Scientist: A tryptophan sits on one of the target's strands, among other aromatic and aliphatic side chains. The target is a ParB N-terminal domain-containing protein from Nocardioidaceae, and the binder is a 78-residue minibinder.

Target sequence: MDATTEHSSSSLLSLEMTDKLYPDHDFPSTADNLWHYGIDQDVPCFSLCTVNSVRVHPGQLLDDPDALESQEKVASLQQAIRSGDPLPPVYLLHTVSNDYDYYLFEGMHRFTASHRERADMLAWLAHIGCCGGPTPTERT

Starting binder: MSKLTLEQIMEIVLAAAVALADKGIEPEITFSRKGDQVTIEVDIKAGSYSEESEEAVEAFFAGQEFSPDQVELRIRRA

This is the structural model for those sequences.
Amino acid sequence: MDATTEHSSSSLLSLEMTDKLYPDHDFPSTADNLWHYGIDQDVPCFSLCTVNSVRVHPGQLLDDPDALESQEKVASLQQAIRSGDPLPPVYLLHTVSNDYDYYLFEGMHRFTASHRERADMLAWLAHIGCCGGPTPTERT
Amino acid sequence: MSKLTLEQIMEIVLAAAVALADKGIEPEITFSRKGDQVTIEVDIKAGSYSEESEEAVEAFFAGQEFSPDQVELRIRRA
Repeated sequence: MDATTEHSSSSLLSLEMTDKLYPDHDFPSTADNLWHYGIDQDVPCFSLCTVNSVRVHPGQLLDDPDALESQEKVASLQQAIRSGDPLPPVYLLHTVSNDYDYYLFEGMHRFTASHRERADMLAWLAHIGCCGGPTPTERT
Repeated sequence: MSKLTLEQIMEIVLAAAVALADKGIEPEITFSRKGDQVTIEVDIKAGSYSEESEEAVEAFFAGQEFSPDQVELRIRRA
């Protein structure tokens, strides 16, 4: 047990506050859709874990500087990370990539902020069927 | 009986992780669904594994008012 674990308890207690800071977080609807889509027949489980953001495929990073509202949301999340405030878990799948362990399917603003800050993130890791099953590259 | 929603399960697992971390237990928690029943598996690191840590996990989930038909709890040494 290291010192971060005691602040991690504070981290989890801050989830309600994080929702207020990131109102576009569609956690219940997205999670429910994934449950119906993946778990209804084929997704066997979720694991709650801490993940190094550099191990996540960068394809879902929000890098459009002209998307001002998204960039403002990312900047607000970066400030929360710098302040030591926790963020709600993102949603990941295993990937078969040689360079990355995970693919992100929900939590793009939190992922982008964590990646920029070089911070670990709390994540729900979905175990969907066989490795390399249908990966929602377009969020179907 | 009513089927637990994904949100309900995730909220409980997050609460479990906080409560167990407060006791010095760093669990990895995984859940899955088979029909209407959910299996929650709590893997306790070998350094924290003990009868006391198992009892703490059992006590947390016993307080969650699940029926045994809705949730199967498994505790393992990681």

How does the binder meet that tryptophan?

Colleague: All the structures and outcomes here come from computer prediction, and none is measured at the bench. The target's Trp124 lies against Met10, Val13 and Leu14 of the binder's first helix and Phe31 of its first strand. That strand also pairs with the target's, through backbone hydrogen bonds to Phe46 and Leu48.

Scientist: The first mutant combines L6F, M10Q and L14S in the binder's first helix with G24L in a loop. How does it do?

Colleague: It comes out behind the start in the prediction, with no reliable binding pose. At the start, Leu6 touches the target's Trp35 and Phe46, Met10 its Phe46, Tyr91 and Trp124, and Leu14 its Leu48, Pro89 and Trp124. Gly24 has no regular partner. Polar side chains at 10 and 14 plausibly suit that oily surface poorly, but no single replacement can be blamed.

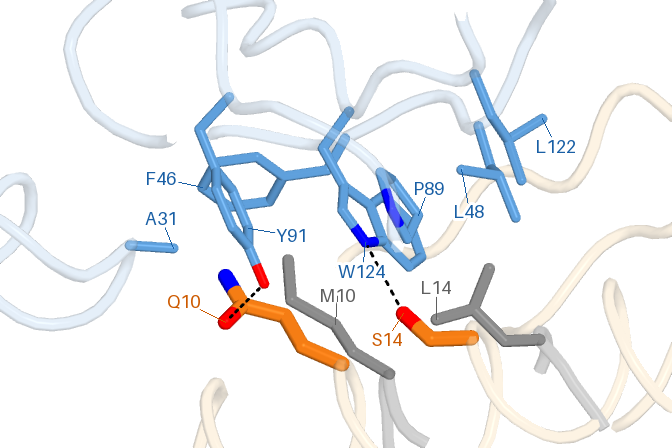
L14S and M10Q near the target's Phe46, Leu48, Tyr91 and Trp124, with old side chains gray, new ones orange and target residues blue. Here and below, any dashes link polar atoms that lie close in one sampled model; only those that persist from model to model count as bonds in the text.

Scientist: What about M10E alone?

Colleague: The modelled interaction gets weaker, and again the placement is uncertain. Glutamate puts a charge where methionine lies against the target's aromatic rings, which may be too costly in this starting design.

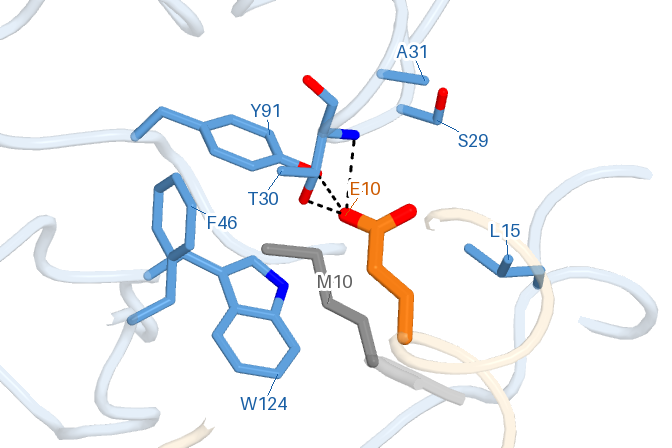
M10E with the target's Phe46, Tyr91 and Trp124.

Scientist: And V13A, a turn along the helix?

Colleague: It is predicted to weaken binding. Val13 rests on the target's Leu48 and Trp124, and alanine has less hydrocarbon to offer them. That is a likely cause, though the mutant has no dependable pose to inspect.

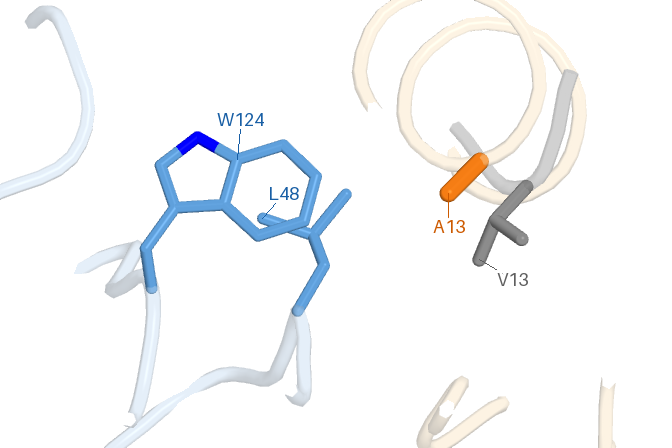
V13A beside the target's Leu48 and Trp124.

Scientist: What does L6P do?

Colleague: It also falls behind in the prediction, without a convincing pose. Proline removes the leucine side chain that meets the target's Trp35 and Phe46, and it lacks the backbone NH used in helical hydrogen bonding. Either could matter.

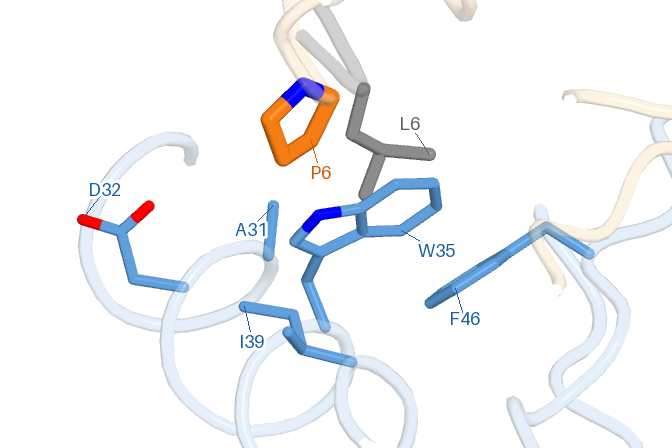
L6P near the target's Ala31, Trp35 and Phe46.

Scientist: Next come E11R and A19V in the first helix, together with E28T and R33Q in the first strand.

Colleague: The modelled interaction gets much stronger, and this mutant becomes the current lead. The binder shifts position. Glu11 has no regular partner, whereas Arg11 forms salt bridges with the target's Asp19 and Asp24 and lies against Thr18 and Phe27. Thr28 gains contact with the target's Cys49, position 33 goes from grazing Pro44 to grazing Trp35, and position 19 stays uninvolved. A positive charge makes sense beside those aspartates, but the gain belongs to the set.

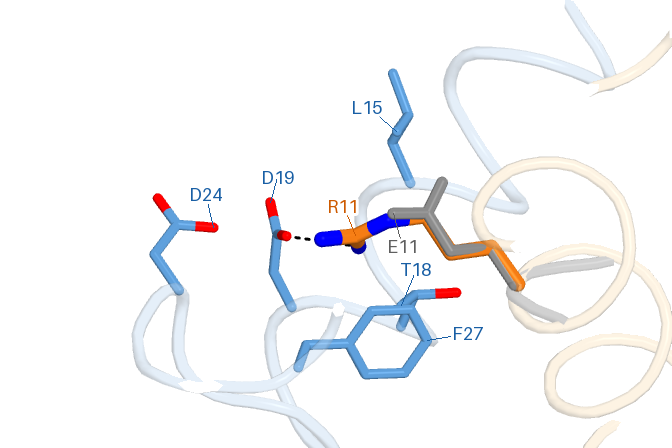
E11R with the target's Thr18, Asp19, Asp24 and Phe27, the old binder overlaid on the new pose.

Scientist: What happens with M10E in this background?

Colleague: The predicted binding is about unchanged, so the current lead stays. Met10 now touches the target's Phe27, Ala31, Phe46 and Trp124. Glutamate keeps Phe27 and Trp124 and hydrogen bonds to Tyr91, which may offset the lost packing. The same replacement can evidently fare differently once its surroundings change.

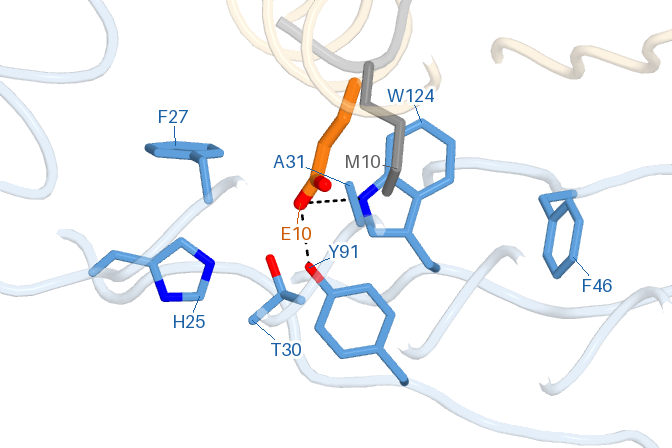
M10E among the target's Phe27, Phe46, Tyr91 and Trp124.

Scientist: And L14I?

Colleague: It comes out level in the prediction and is not kept. The pose shifts, with isoleucine retaining the target's Tyr22, Leu48 and Pro89 while trading Leu21 for Thr18, Phe27 and Trp124. The binder's Leu6 and Met10 both lose Phe46. This spot seems to accept either shape of a medium-sized hydrophobic side chain.

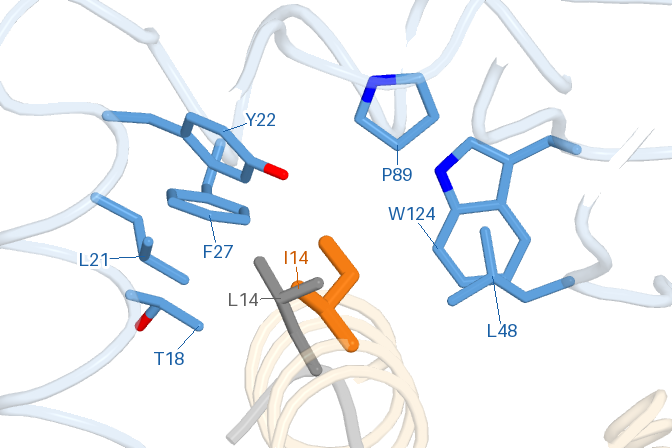
L14I with the target's Tyr22, Leu48, Pro89 and Trp124.

Scientist: How does M10W compare?

Colleague: It is predicted to weaken binding sharply. Tryptophan still touches the target's Phe27 and Trp124 but loses Ala31 and Phe46. A rigid double ring probably cannot settle between these residues as a slender, flexible chain can.

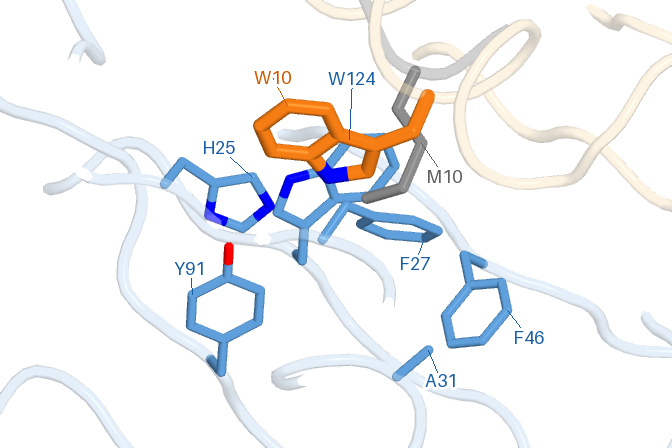
M10W among the target's Phe27, Ala31, Phe46 and Trp124.

Scientist: What about T30I, on the binder's first strand?

Colleague: The modelled interaction gets weaker. Thr30 lies against the target's Ser47 and hydrogen bonds to it, while isoleucine touches Pro134 instead. Both are branched residues that suit a strand, so the missing hydroxyl is the likely problem.

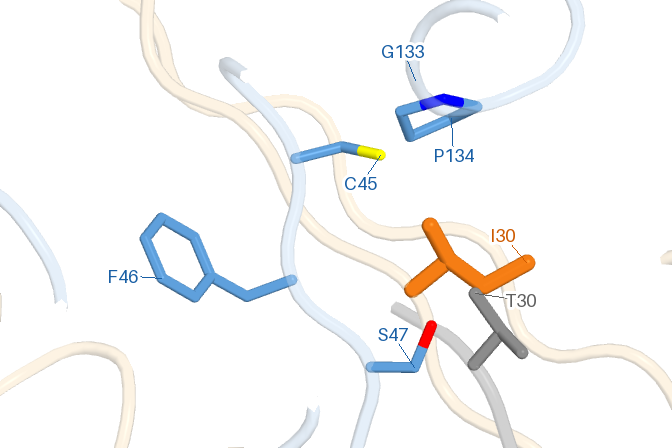
T30I near the target's Ser47 and Pro134.

Scientist: Back in the first helix, what does V13T do?

Colleague: That mutant comes out behind in the prediction. Threonine has nearly valine's shape and still meets the target's Leu48 and Trp124, though the binder's Met10 loses Phe46. I infer that a hydroxyl is unwelcome against these nonpolar partners. Taken with alanine, it suggests position 13 needs both bulk and hydrophobicity.

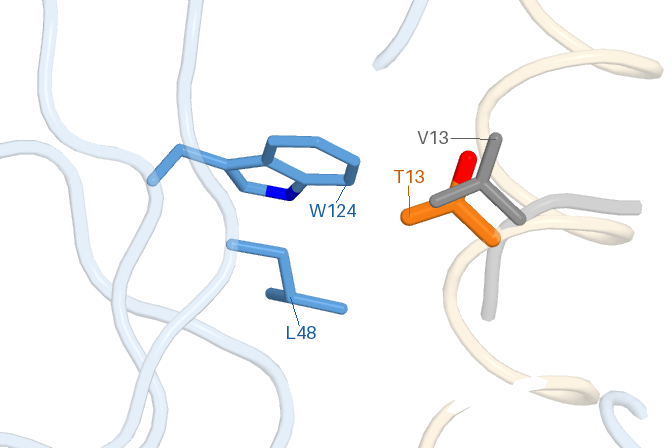
V13T beside the target's Leu48 and Trp124.

Scientist: And R11S?

Colleague: Predicted binding weakens. Serine only brushes the target's Leu21, and the salt bridges to Asp19 and Asp24 are gone. The binder moves, with its Leu14 leaving the target's Pro89 and its Thr28 leaving Cys49. This single replacement supports a role for arginine itself, probably through its charge and reach.

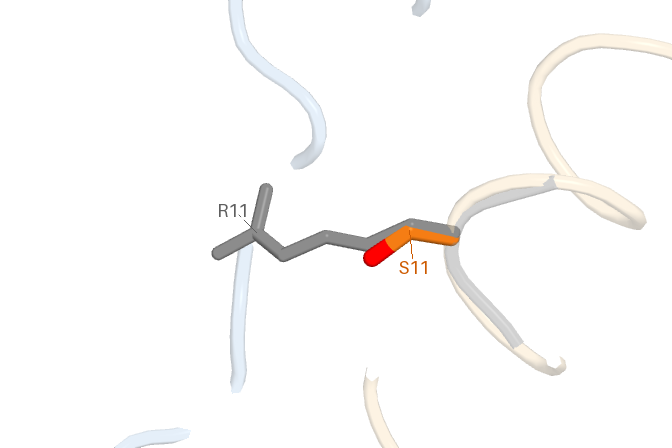
R11S, with the old binder overlaid on the new pose and no target residues drawn.

Scientist: What of G63T, in the binder's second helix?

Colleague: It trails the current lead in the prediction. Gly63 has no regular target contact, and threonine just grazes the target's Ser11. The contacts don't explain the loss.

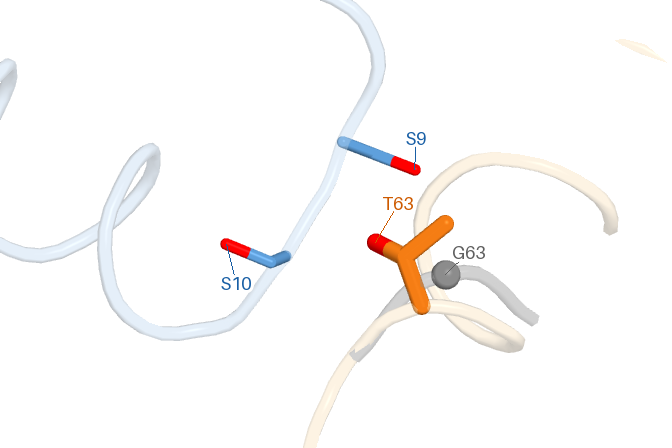
G63T near the target's Ser9 and Ser10.

Scientist: The next mutant joins M10Q, L14W and A15S in the first helix with F31V in the first strand.

Colleague: The modelled interaction gets weaker, and the pose shifts. Gln10 hydrogen bonds to the target's Tyr91 and keeps Trp124, but loses methionine's other partners. Trp14 leaves Leu21, Tyr22 and Leu48, reaching Pro88 and the backbone of Leu87 among others. Ser15 loses alanine's contact with the target's Ser14. Val31 preserves the backbone bond to Phe46 but no longer reaches Trp35 or Trp124. The new contacts apparently don't repay the lost packing, though the individual effects can't be separated.

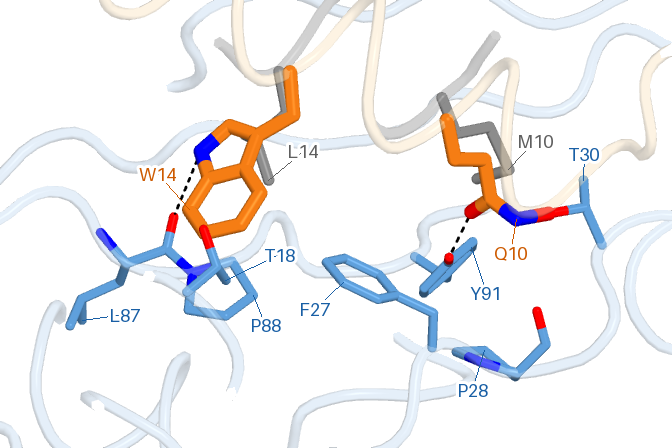
L14W and M10Q with the target's Phe27, Leu87, Pro88 and Tyr91.

Scientist: What about M10Y on its own?

Colleague: It comes out far behind in the prediction, with no trustworthy pose. Like tryptophan, tyrosine brings a stiff ring to the space methionine fills among the target's Phe27, Ala31, Phe46 and Trp124. Since glutamate is tolerated in this background, shape appears to matter more here than polarity.

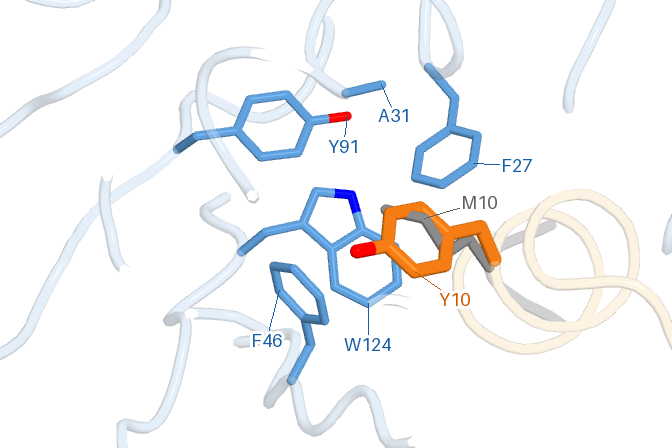
M10Y among the target's Phe27, Phe46, Tyr91 and Trp124.

Scientist: And Q64L, in the second helix?

Colleague: It is predicted to strengthen binding, and this mutant becomes the current lead. Gln64 has no lasting contact, but leucine settles against Ser11 on a target helix. The binder's Phe60 gains a backbone hydrogen bond to that serine, and its Ala15 moves from the target's Ser14 to Leu15 and Thr18. Met10 loses Phe46 and Leu14 loses Pro89, yet bringing the second helix into the interface seems to outweigh that.

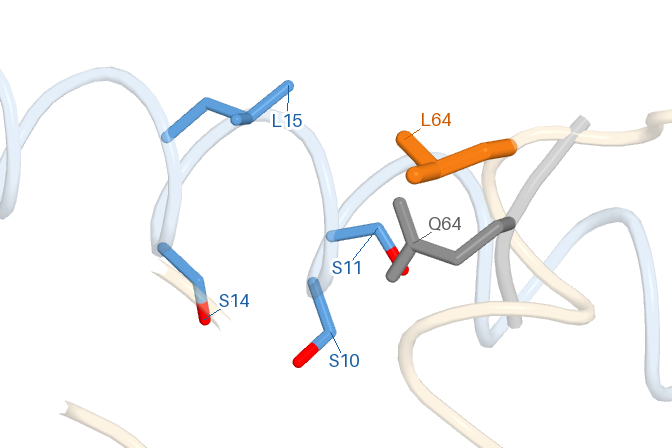
Q64L beside the target's Ser11, Ser14 and Leu15.

Scientist: How does T39F, on the second strand, fare?

Colleague: The modelled interaction is essentially the same, so threonine stays. It has no regular partner, while phenylalanine reaches the target's Pro134, and the binder's Met10 loses Phe27. Rings often stack well on proline, but an added contact need not bring a net gain.

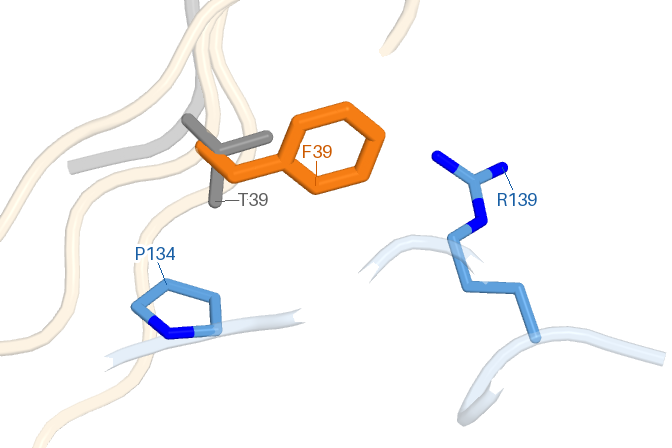
T39F near the target's Pro134 and Arg139.

Scientist: And E41Q, on the same strand?

Colleague: It comes out ahead in the prediction and is carried forward as the current lead. Glu41 only skims the target's Pro134, and glutamine has no consistent contact. Elsewhere, the binder's Ile9 gains Trp35, Met10 regains Phe46 and Leu14 regains Pro89. Removing a negative charge near an acidic target may help, but the contacts at position 41 don't account for the result.

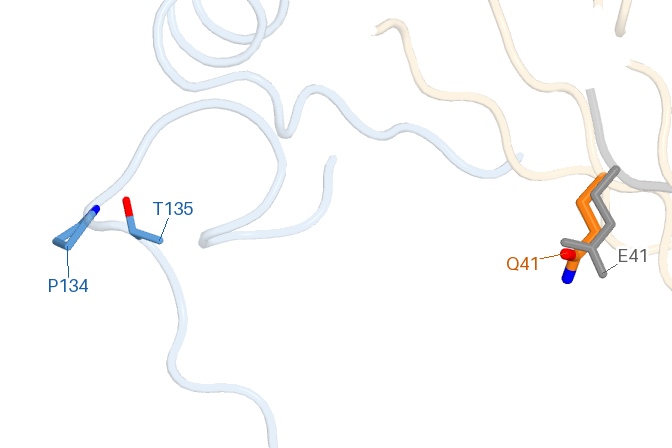
E41Q near the target's Pro134 and Thr135.

Scientist: What does L64T do?

Colleague: It is predicted to weaken binding. In the current lead, Leu64 rests on the target's Ser11 and Leu15, and threonine holds neither. The binder's Leu6 and Ile9 also lose Trp35, although Gln33 gains a backbone bond to Pro44. With both glutamine and threonine failing to engage, this position seems to need a nonpolar side chain with leucine's reach.

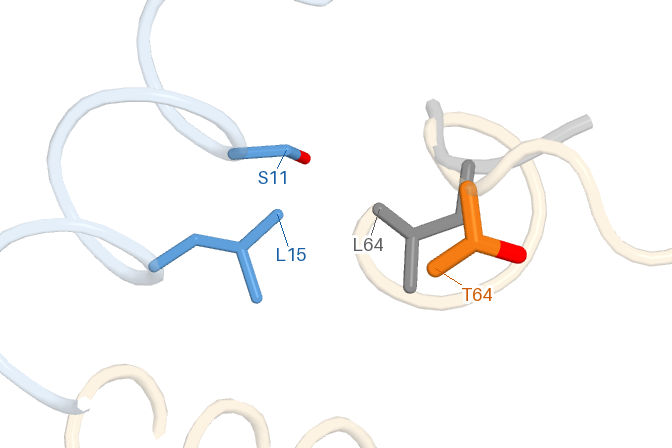
L64T beside the target's Ser11 and Leu15.

Scientist: What about R11N in the first helix, with T30I, F31H and S32T in the first strand?

Colleague: The modelled interaction gets far weaker, and no reliable pose emerges. Asparagine cannot make Arg11's salt bridge to the target's Asp19, and isoleucine lacks Thr30's hydroxyl for Ser47. Histidine puts a more polar ring where Phe31 meets Trp35, Phe46 and Trp124. Ser32 has only glancing contacts to lose. T30I already falls behind alone in an earlier prediction, but each replacement's share here is unknown.

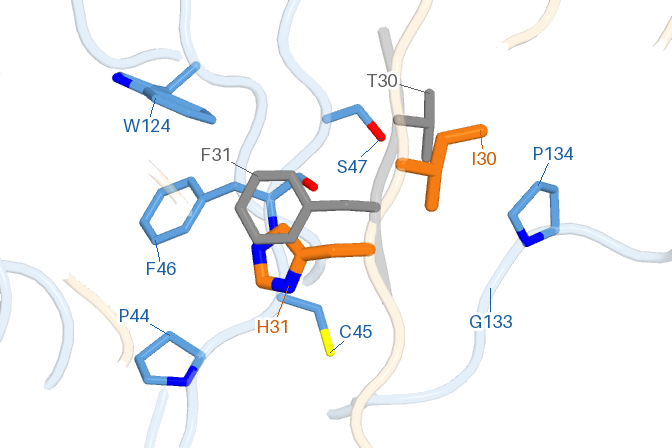
F31H and T30I with the target's Phe46, Ser47, Trp124 and Pro134.

Scientist: Which design is the best overall?

Colleague: The one carrying E11R, A19V, E28T, R33Q, E41Q and Q64L. It comes out far ahead of the start in the prediction, with a confidently modelled interface.

Final binder: MSKLTLEQIMRIVLAAAVVLADKGIEPTITFSQKGDQVTIQVDIKAGSYSEESEEAVEAFFAGLEFSPDQVELRIRRA

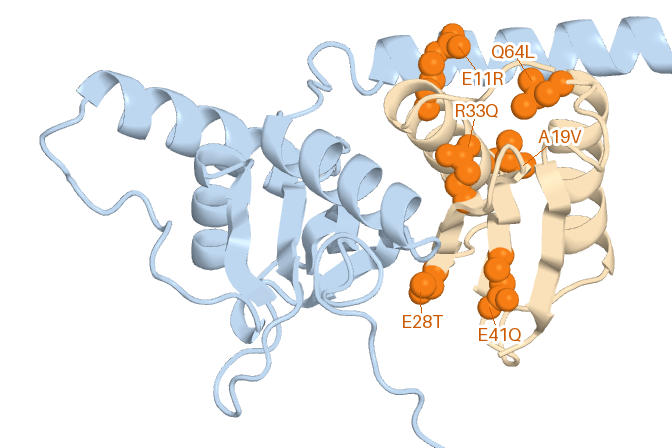
The whole final complex, with the target pale blue, the binder pale orange and side chains that differ from the start as orange spheres.

Scientist: So what does this target want from a binder?

Colleague: The predictions favor a hydrophobic face over the target's Trp35, Phe46, Leu48 and Trp124. The binder supplies it with Leu6, a flexible chain such as methionine at 10, Val13, leucine or isoleucine at 14, and Phe31. Beside it, binder residues 29 and 31 pair through their backbones with the target's strand, and Thr30 offers a hydroxyl to Ser47. On the target's helical side, the predictions favor Arg11 facing Asp19, and Leu64 alongside Phe60 against the target's Ser11 and Leu15. They also prefer glutamine to glutamate at 41, for unclear reasons.

They argue against large aromatic rings at 10, proline at 6, a smaller or polar residue at 13, isoleucine at 30, threonine at 63, and short polar side chains at 11 or 64.